The target is an MD-2-related lipid-recognition domain-containing protein from the melanogaster group of flies.

Target sequence: MGAITKGLVLFLALFFVSDQYQINASKFKFTNFVCDSVNPSWIEVHQCRLKAIRRDKTILNFNGSLLQTARKGRLHGEMFKKASGWKPWLYNVTVDACRFVRKPYVPVAILVFNMFKDNSNFNHPCPYSGPVYVMGVHVFPETIPVPLPSGEYLILIKWYVASYRNLSSELIISTGIYFSFDE

Starting minibinder sequence: QQEKRLKQMMKGIKIIKDDYKDWKDDDDDDDDDDDDDDEKELEDDEEFKEILAEYLGIMIKILKQ

Folding the sequences together gives this model.
Amino acid sequence: MGAITKGLVLFLALFFVSDQYQINASKFKFTNFVCDSVNPSWIEVHQCRLKAIRRDKTILNFNGSLLQTARKGRLHGEMFKKASGWKPWLYNVTVDACRFVRKPYVPVAILVFNMFKDNSNFNHPCPYSGPVYVMGVHVFPETIPVPLPSGEYLILIKWYVASYRNLSSELIISTGIYFSFDE
Amino acid sequence: QQEKRLKQMMKGIKIIKDDYKDWKDDDDDDDDDDDDDDEKELEDDEEFKEILAEYLGIMIKILKQ
């Protein structure tokens, strides 16, 4: 049990620790955030931007006002992954927003909303009016509950609302959330 | 690698289950409610099973690409 054996054990231990550190080094970063208020009689956007807190932390801020009362809501979500352009990736969903906040029924929407609902004031039952915001959102990579491949992604959400349930919903805003993920 | 994927899957299942249970139990929680009864009820809940199956299908699609 000479000095050579002790050196080998120490070397293997350092090698093992290095492997574990690499496994835990996933990274998530918002890269762009765009909002298109299609119907300004329904929603006024006060803030739609990313804020760099430091090199490894970018937060997402949205602040707007509903100018009418939404008693009915529908969202259409689509995810894209960058390749030779933005290509549809994995899923395309339509969600009844008022039903969803009362009783969750779309798993992808559950997982996405869970990432930011505590930073928002729209985690309560319909109806909605006045201020709507999501402030200070940061995603910790270890909290992502799907095995995302490394790459650049876009989540595009179109928001449809109506004042009364018997009316057809209208598109009022489109939000695009861009992010990069490294495994 | 497989251990990381399993942990992610179990985390997603837990989030979905907990969120679904919260809505079922919105008038609950005062006393001695048995969480085991809730688990058995979820096993018989067709809507919950459909939600879970859809999530697992998404996981499989990601892993197969």

All structures and outcomes described here are computed predictions, and none has been measured experimentally.

The first variant changes Asp19 to Ser in binder helix 1, where the aspartate lies against target Pro104 and Ile110 and forms a salt bridge with Lys117. The edit is predicted to stabilize the complex and becomes the baseline. Serine only grazes Pro104 and Ile110, so removing a charge from this nonpolar surface may be worth more than the salt bridge.

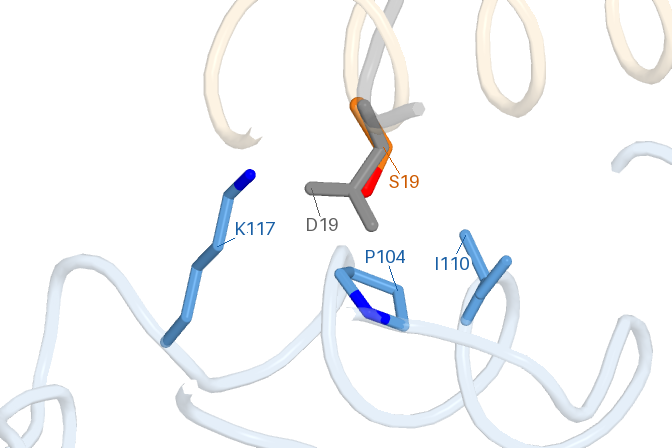
Asp19 to Ser, with the old side chain in gray, the new in orange, and target Pro104, Ile110 and Lys117 in blue. Dashes in these pictures mark polar contacts in a single prediction; only those that persist from model to model count as bonds in the text.

In binder helix 3, Ile60 to Ala shortens a side chain that has no consistent contact with the target. Predicted stability is about the same, and the baseline stands. Alanine also stays clear of the target, which probably explains the tolerance.

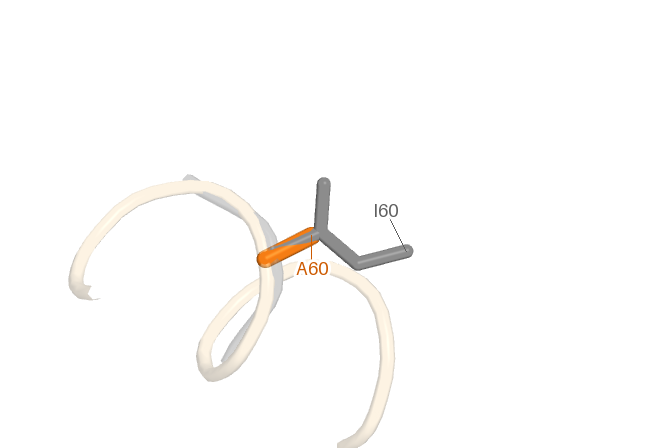
Ile60 to Ala, with no target residue near enough to show.

Glu47 to Ser, also in helix 3, replaces a residue that rests on target Lys103 and pairs with its charge. This variant is predicted to destabilize the complex and is dropped. Serine makes no lasting contact, pointing to the lost salt bridge or packing as the cause.

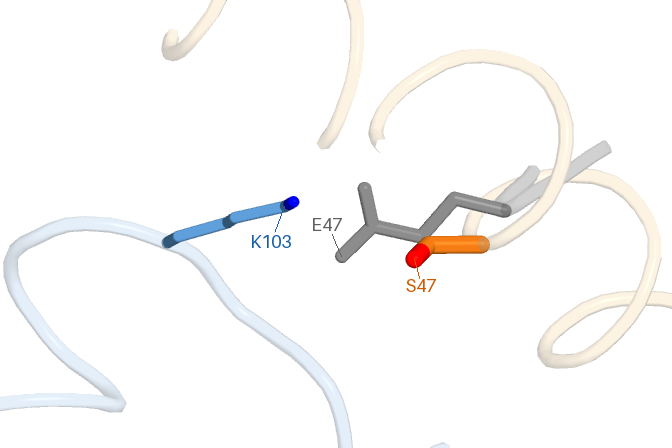
Glu47 to Ser beside target Lys103.

The next variant combines Glu54 to Leu and Ile58 to Val in helix 3. The glutamate touches target Pro107, and the isoleucine touches target Leu90, Tyr91 and Val108. A large destabilization is predicted, and neither edit is kept. The binder cannot be placed reliably, so there are no new contacts to interpret and neither edit can be singled out.

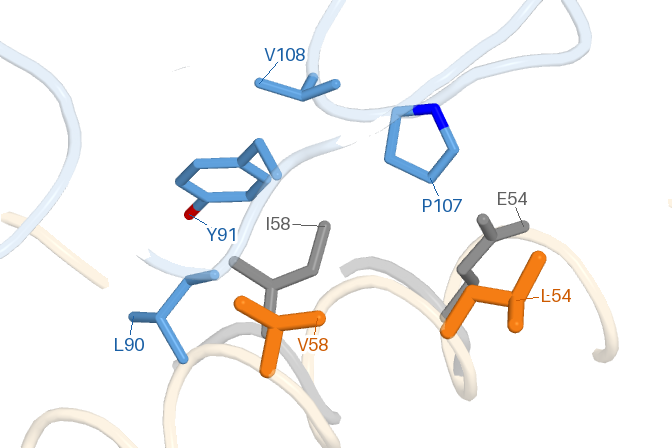
Glu54 to Leu and Ile58 to Val, with target Leu90, Tyr91, Pro107 and Val108.

Glu47 to Asp shortens the binder's acidic partner for target Lys103. The complex is predicted to be about as stable as before, so glutamate stays. Aspartate gives up the packing but retains the salt bridge. Set beside the serine result, this suggests that charge matters more than length here.

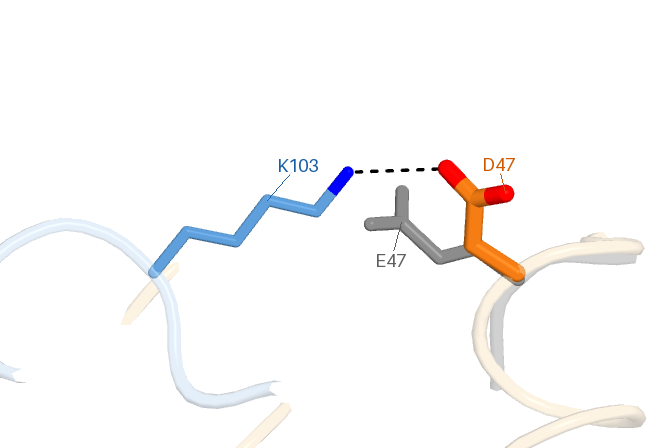
Glu47 to Asp beside target Lys103.

In the binder's loop, Trp23 to Tyr replaces a ring that covers target Arg102, Lys103 and Pro104 and hydrogen-bonds to the Arg102 backbone. The variant is predicted to stabilize the complex and is the new baseline. Tyrosine touches only Lys103, so its own contacts do not explain the gain. A shift in fit may help: binder Lys24 now reaches target Asn123 and Pro125, and binder Lys61 bonds to the backbone of target Leu90.

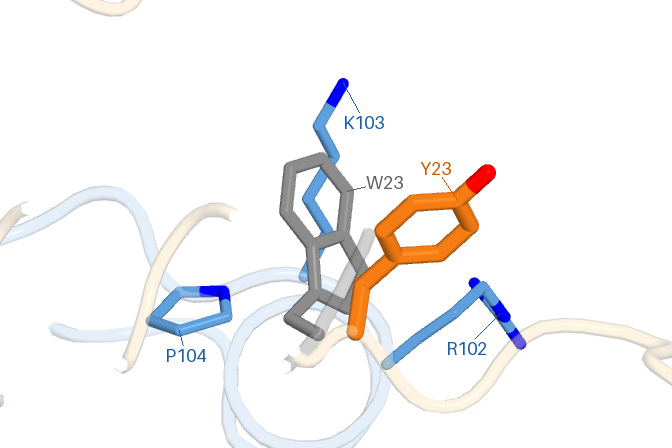
Trp23 to Tyr, with target Arg102, Lys103 and Pro104.

Tyr20 to Phe removes the hydroxyl from a helix 1 residue that both leans on target Lys103 and hydrogen-bonds to it. The prediction is a less stable complex, and tyrosine is retained. Phenylalanine keeps the packing without the bond, while binder Ile16 loses target Ile110 and binder Lys24 loses its contacts. The hydroxyl may help to position this stretch of the binder.

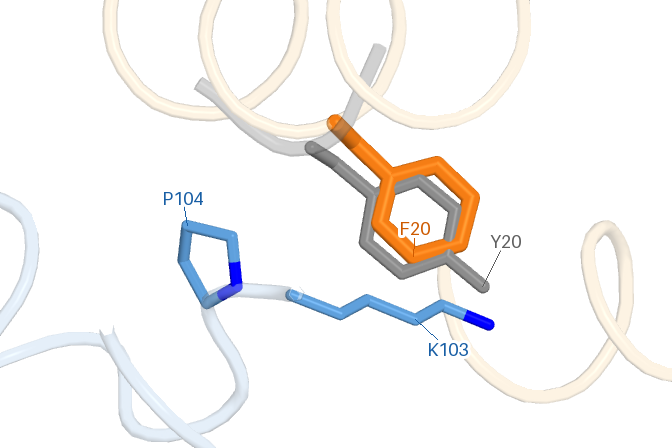
Tyr20 to Phe, with target Lys103 and Pro104.

Glu54 to Lys and Leu63 to Phe come together in helix 3, where the original residues meet target Pro107 and Pro147, respectively. The pair is predicted to destabilize the complex greatly and is discarded. Both new residues keep those partners, although binder Ile58 loses target Leu90 and binder Lys24 disengages. Charge reversal or the bulkier ring could be responsible, and the contacts do not settle which.

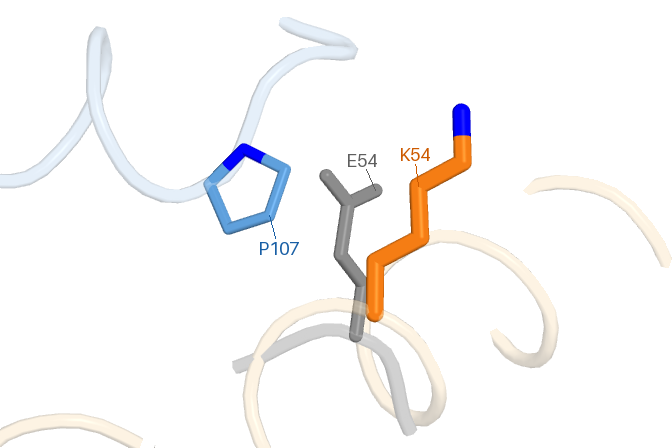
Glu54 to Lys beside target Pro107.

Leu63 to Met puts a more flexible nonpolar chain at the binder position that touches target Pro147. Predicted stability hardly moves, leaving leucine in the baseline. Methionine meets the same proline and seems to offer an equivalent surface.

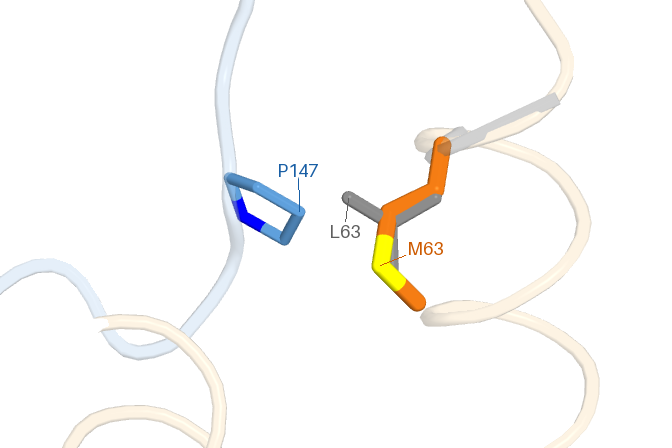
Leu63 to Met beside target Pro147.

In helix 1, Gln8 to Tyr replaces an amide that hydrogen-bonds to the backbone of target Ile144 and Val146. This edit is predicted to destabilize the complex and is not kept. The ring lies against target Pro145, Val146 and Pro147, but the backbone bonds are gone. Nonpolar contact apparently does not make up for them.

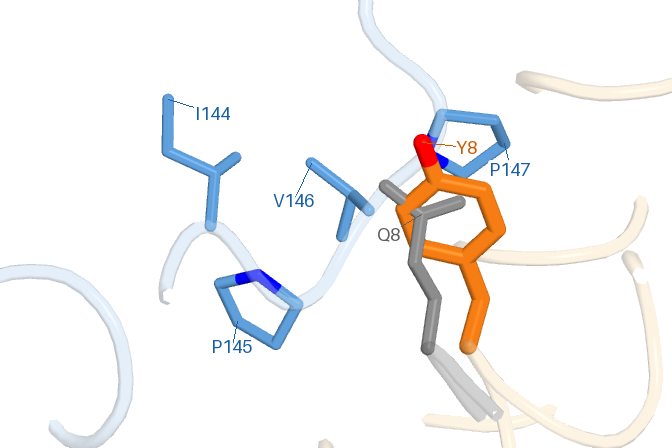
Gln8 to Tyr, with target Ile144, Pro145, Val146 and Pro147.

Another variant pairs Ile15 to Lys in helix 1 with Ile62 to Val in helix 3. Ile15 sits against target Leu111, Asn114 and Pro145, and Ile62 against target Trp89, Leu90, Val146 and Pro147. Together the edits are predicted to destabilize the complex severely, so both isoleucines remain. Lysine bonds to the backbone of target Thr143 but loses Asn114, and valine no longer reaches Val146. A charge beside Leu111 and Pro145 is plausibly costly, as is looser packing, but the effects cannot be separated.

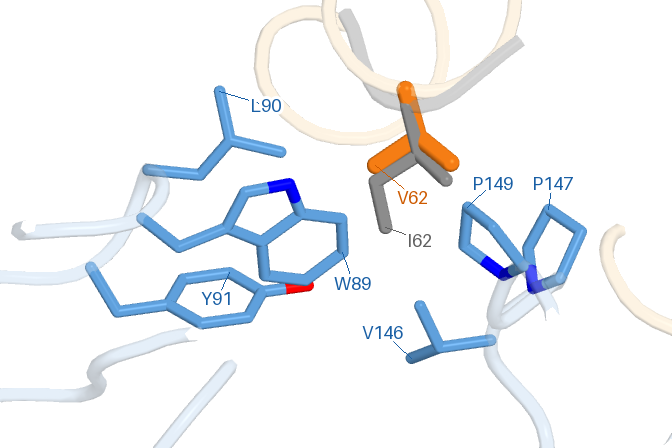
Ile62 to Val, with target Trp89, Leu90, Tyr91, Val146, Pro147 and Pro149.

Arg5 to Lys and Gln8 to Arg both fall in helix 1. Arg5 touches target Pro147, while Gln8 bonds to the backbone of target Ile144 and Val146. The combination is predicted to stabilize the complex, and both edits enter the baseline. Lys5 stays on Pro147. Arg8 lies against Val146, hydrogen-bonds to target Ser26 and the backbone of Pro141 and Ile144, and forms a salt bridge with target Glu183. Unlike tyrosine, arginine extends the polar network, which may account for the gain, though neither edit is tested alone.

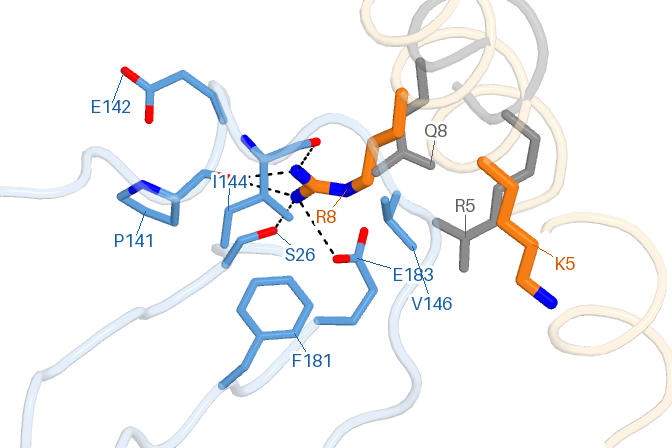
Arg5 to Lys and Gln8 to Arg, with target residues including Ser26, Pro141, Ile144, Val146 and Glu183.

Gly12 to Arg adds a long side chain where helix 1 just brushes target Leu111 and Pro145. The predicted result is a strong destabilization, and glycine stays. Arg12 contacts both residues and bonds to the backbone of target Ile144. However, binder Arg8 loses its bonds to target Ser26 and Pro141, and binder Lys5 leaves target Pro147. The added bulk probably displaces its neighbors.

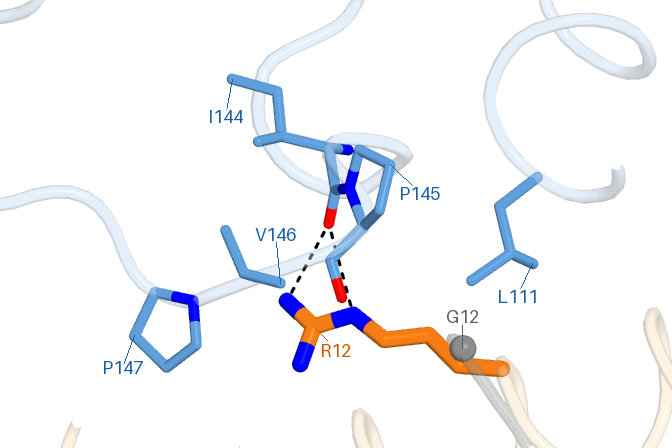
Gly12 to Arg, with target Leu111, Ile144, Pro145, Val146 and Pro147.

Lys11 to Leu in helix 1 is next combined with Asp25 to Lys in the loop. Lys11 rests on target Thr143 and Pro145, whereas Asp25 has no regular target partner. No clear change in stability is predicted, and neither edit is adopted. Leucine keeps the same contacts and Lys25 stays free. Binder Tyr20 loses its hydrogen bond to target Lys103 without evident cost.

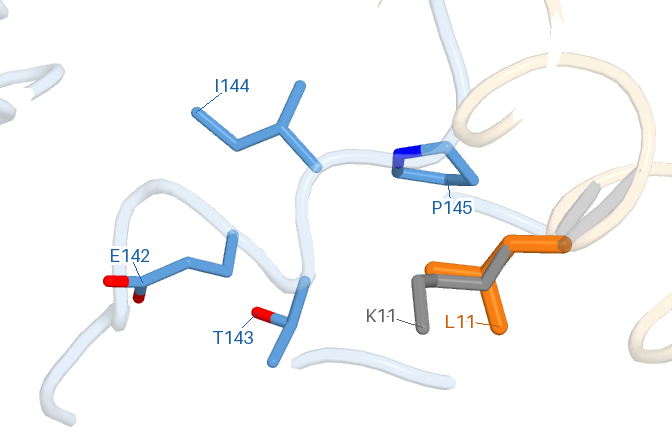
Lys11 to Leu in the paired variant, with target Glu142, Thr143, Ile144 and Pro145.

On its own, Lys11 to Leu again alters the binder's contact with target Thr143 and Pro145. It is predicted to leave stability essentially unchanged, so the baseline holds. Leucine touches both residues, suggesting that lysine contributes here mainly through its hydrocarbon stem.

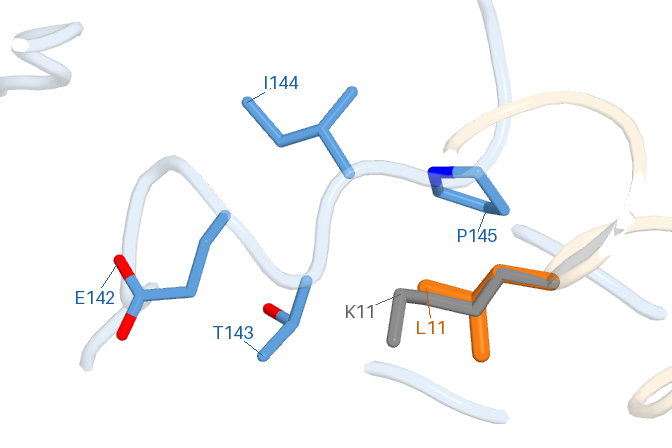
Lys11 to Leu alone, with target Glu142, Thr143, Ile144 and Pro145.

Lys7 to Arg in helix 1 and Lys24 to Arg in the loop change residues that lack persistent target contacts in the current baseline. The variant is neutral in the prediction and is set aside. Neither arginine engages the target, which is the likely reason. Elsewhere, binder Lys61 meets target Leu90, and the bond from binder Tyr20 disappears.

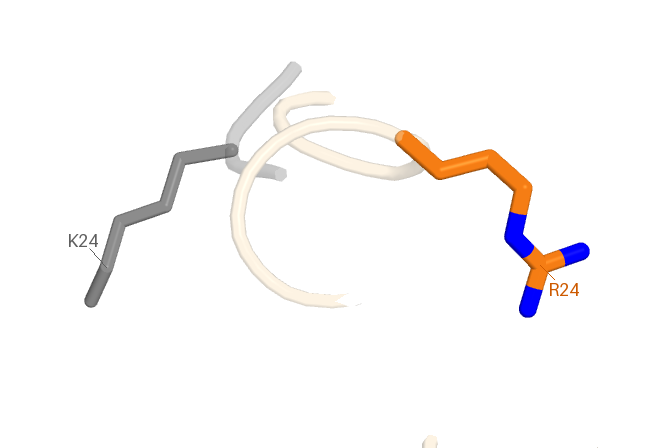
Lys24 to Arg, with the old binder overlaid on the new pose and no target residue near enough to show.

Asp25 to Lys alone reverses a charge in the binder's loop, at a position with no settled target contact. Predicted stability remains similar, and aspartate is kept. Lysine finds no partner, and binder Tyr20 again loses its bond to target Lys103. That bond alone is therefore unlikely to explain the earlier penalty for Tyr20 to Phe.

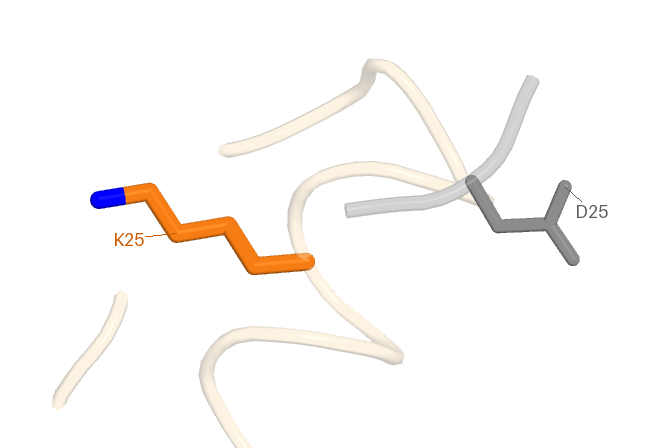
Asp25 to Lys, with the old binder overlaid on the new pose and no target residue within drawing distance.

The best design carries Arg5 to Lys, Gln8 to Arg, Asp19 to Ser and Trp23 to Tyr. Its interface is modelled with confidence, and it is predicted to form a far more stable complex than the starting binder.

Final sequence: QQEKKLKRMMKGIKIIKDSYKDYKDDDDDDDDDDDDDDEKELEDDEEFKEILAEYLGIMIKILKQ

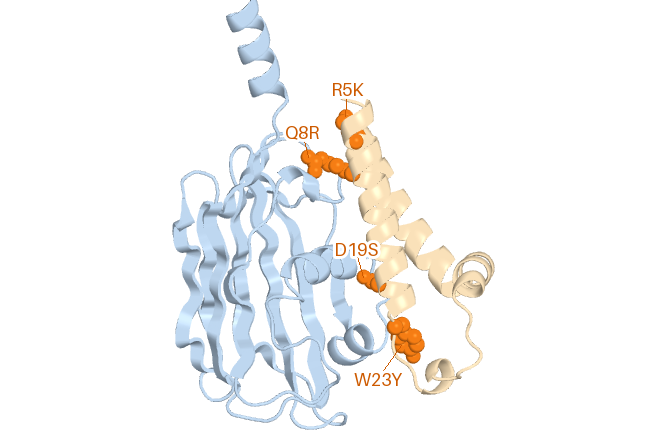
The final complex, with the target in pale blue, the binder in pale orange and the changed side chains as orange spheres.

Against this target, the predictions favor a nonpolar binder face bordered by polar contacts. Binder Ile15, Ile16, Ile51 and Tyr55 cover the target surface around Pro107, Ile110, Leu111 and Pro145. Binder Ile58, Met59, Ile62 and Leu63 cover target Trp89, Leu90, Tyr91, Val146 and Pro147. At the edges, the preferred binder has arginine at position 8, alongside Lys5, to reach the target's backbone and Glu183, and an acid at 47 for target Lys103. Serine is favored over aspartate at 19, tyrosine over phenylalanine at 20, and tyrosine over tryptophan at 23. Binder positions 7, 11, 24, 25 and 60 tolerate the edits tried, and 63 accepts methionine.

The predictions argue against a bulky, charged replacement for binder Gly12, tyrosine at 8 and loss of the acid at 47. They also disfavor the paired edits at 54 and 58, 54 and 63, and 15 and 62, although the share of each individual edit remains unknown.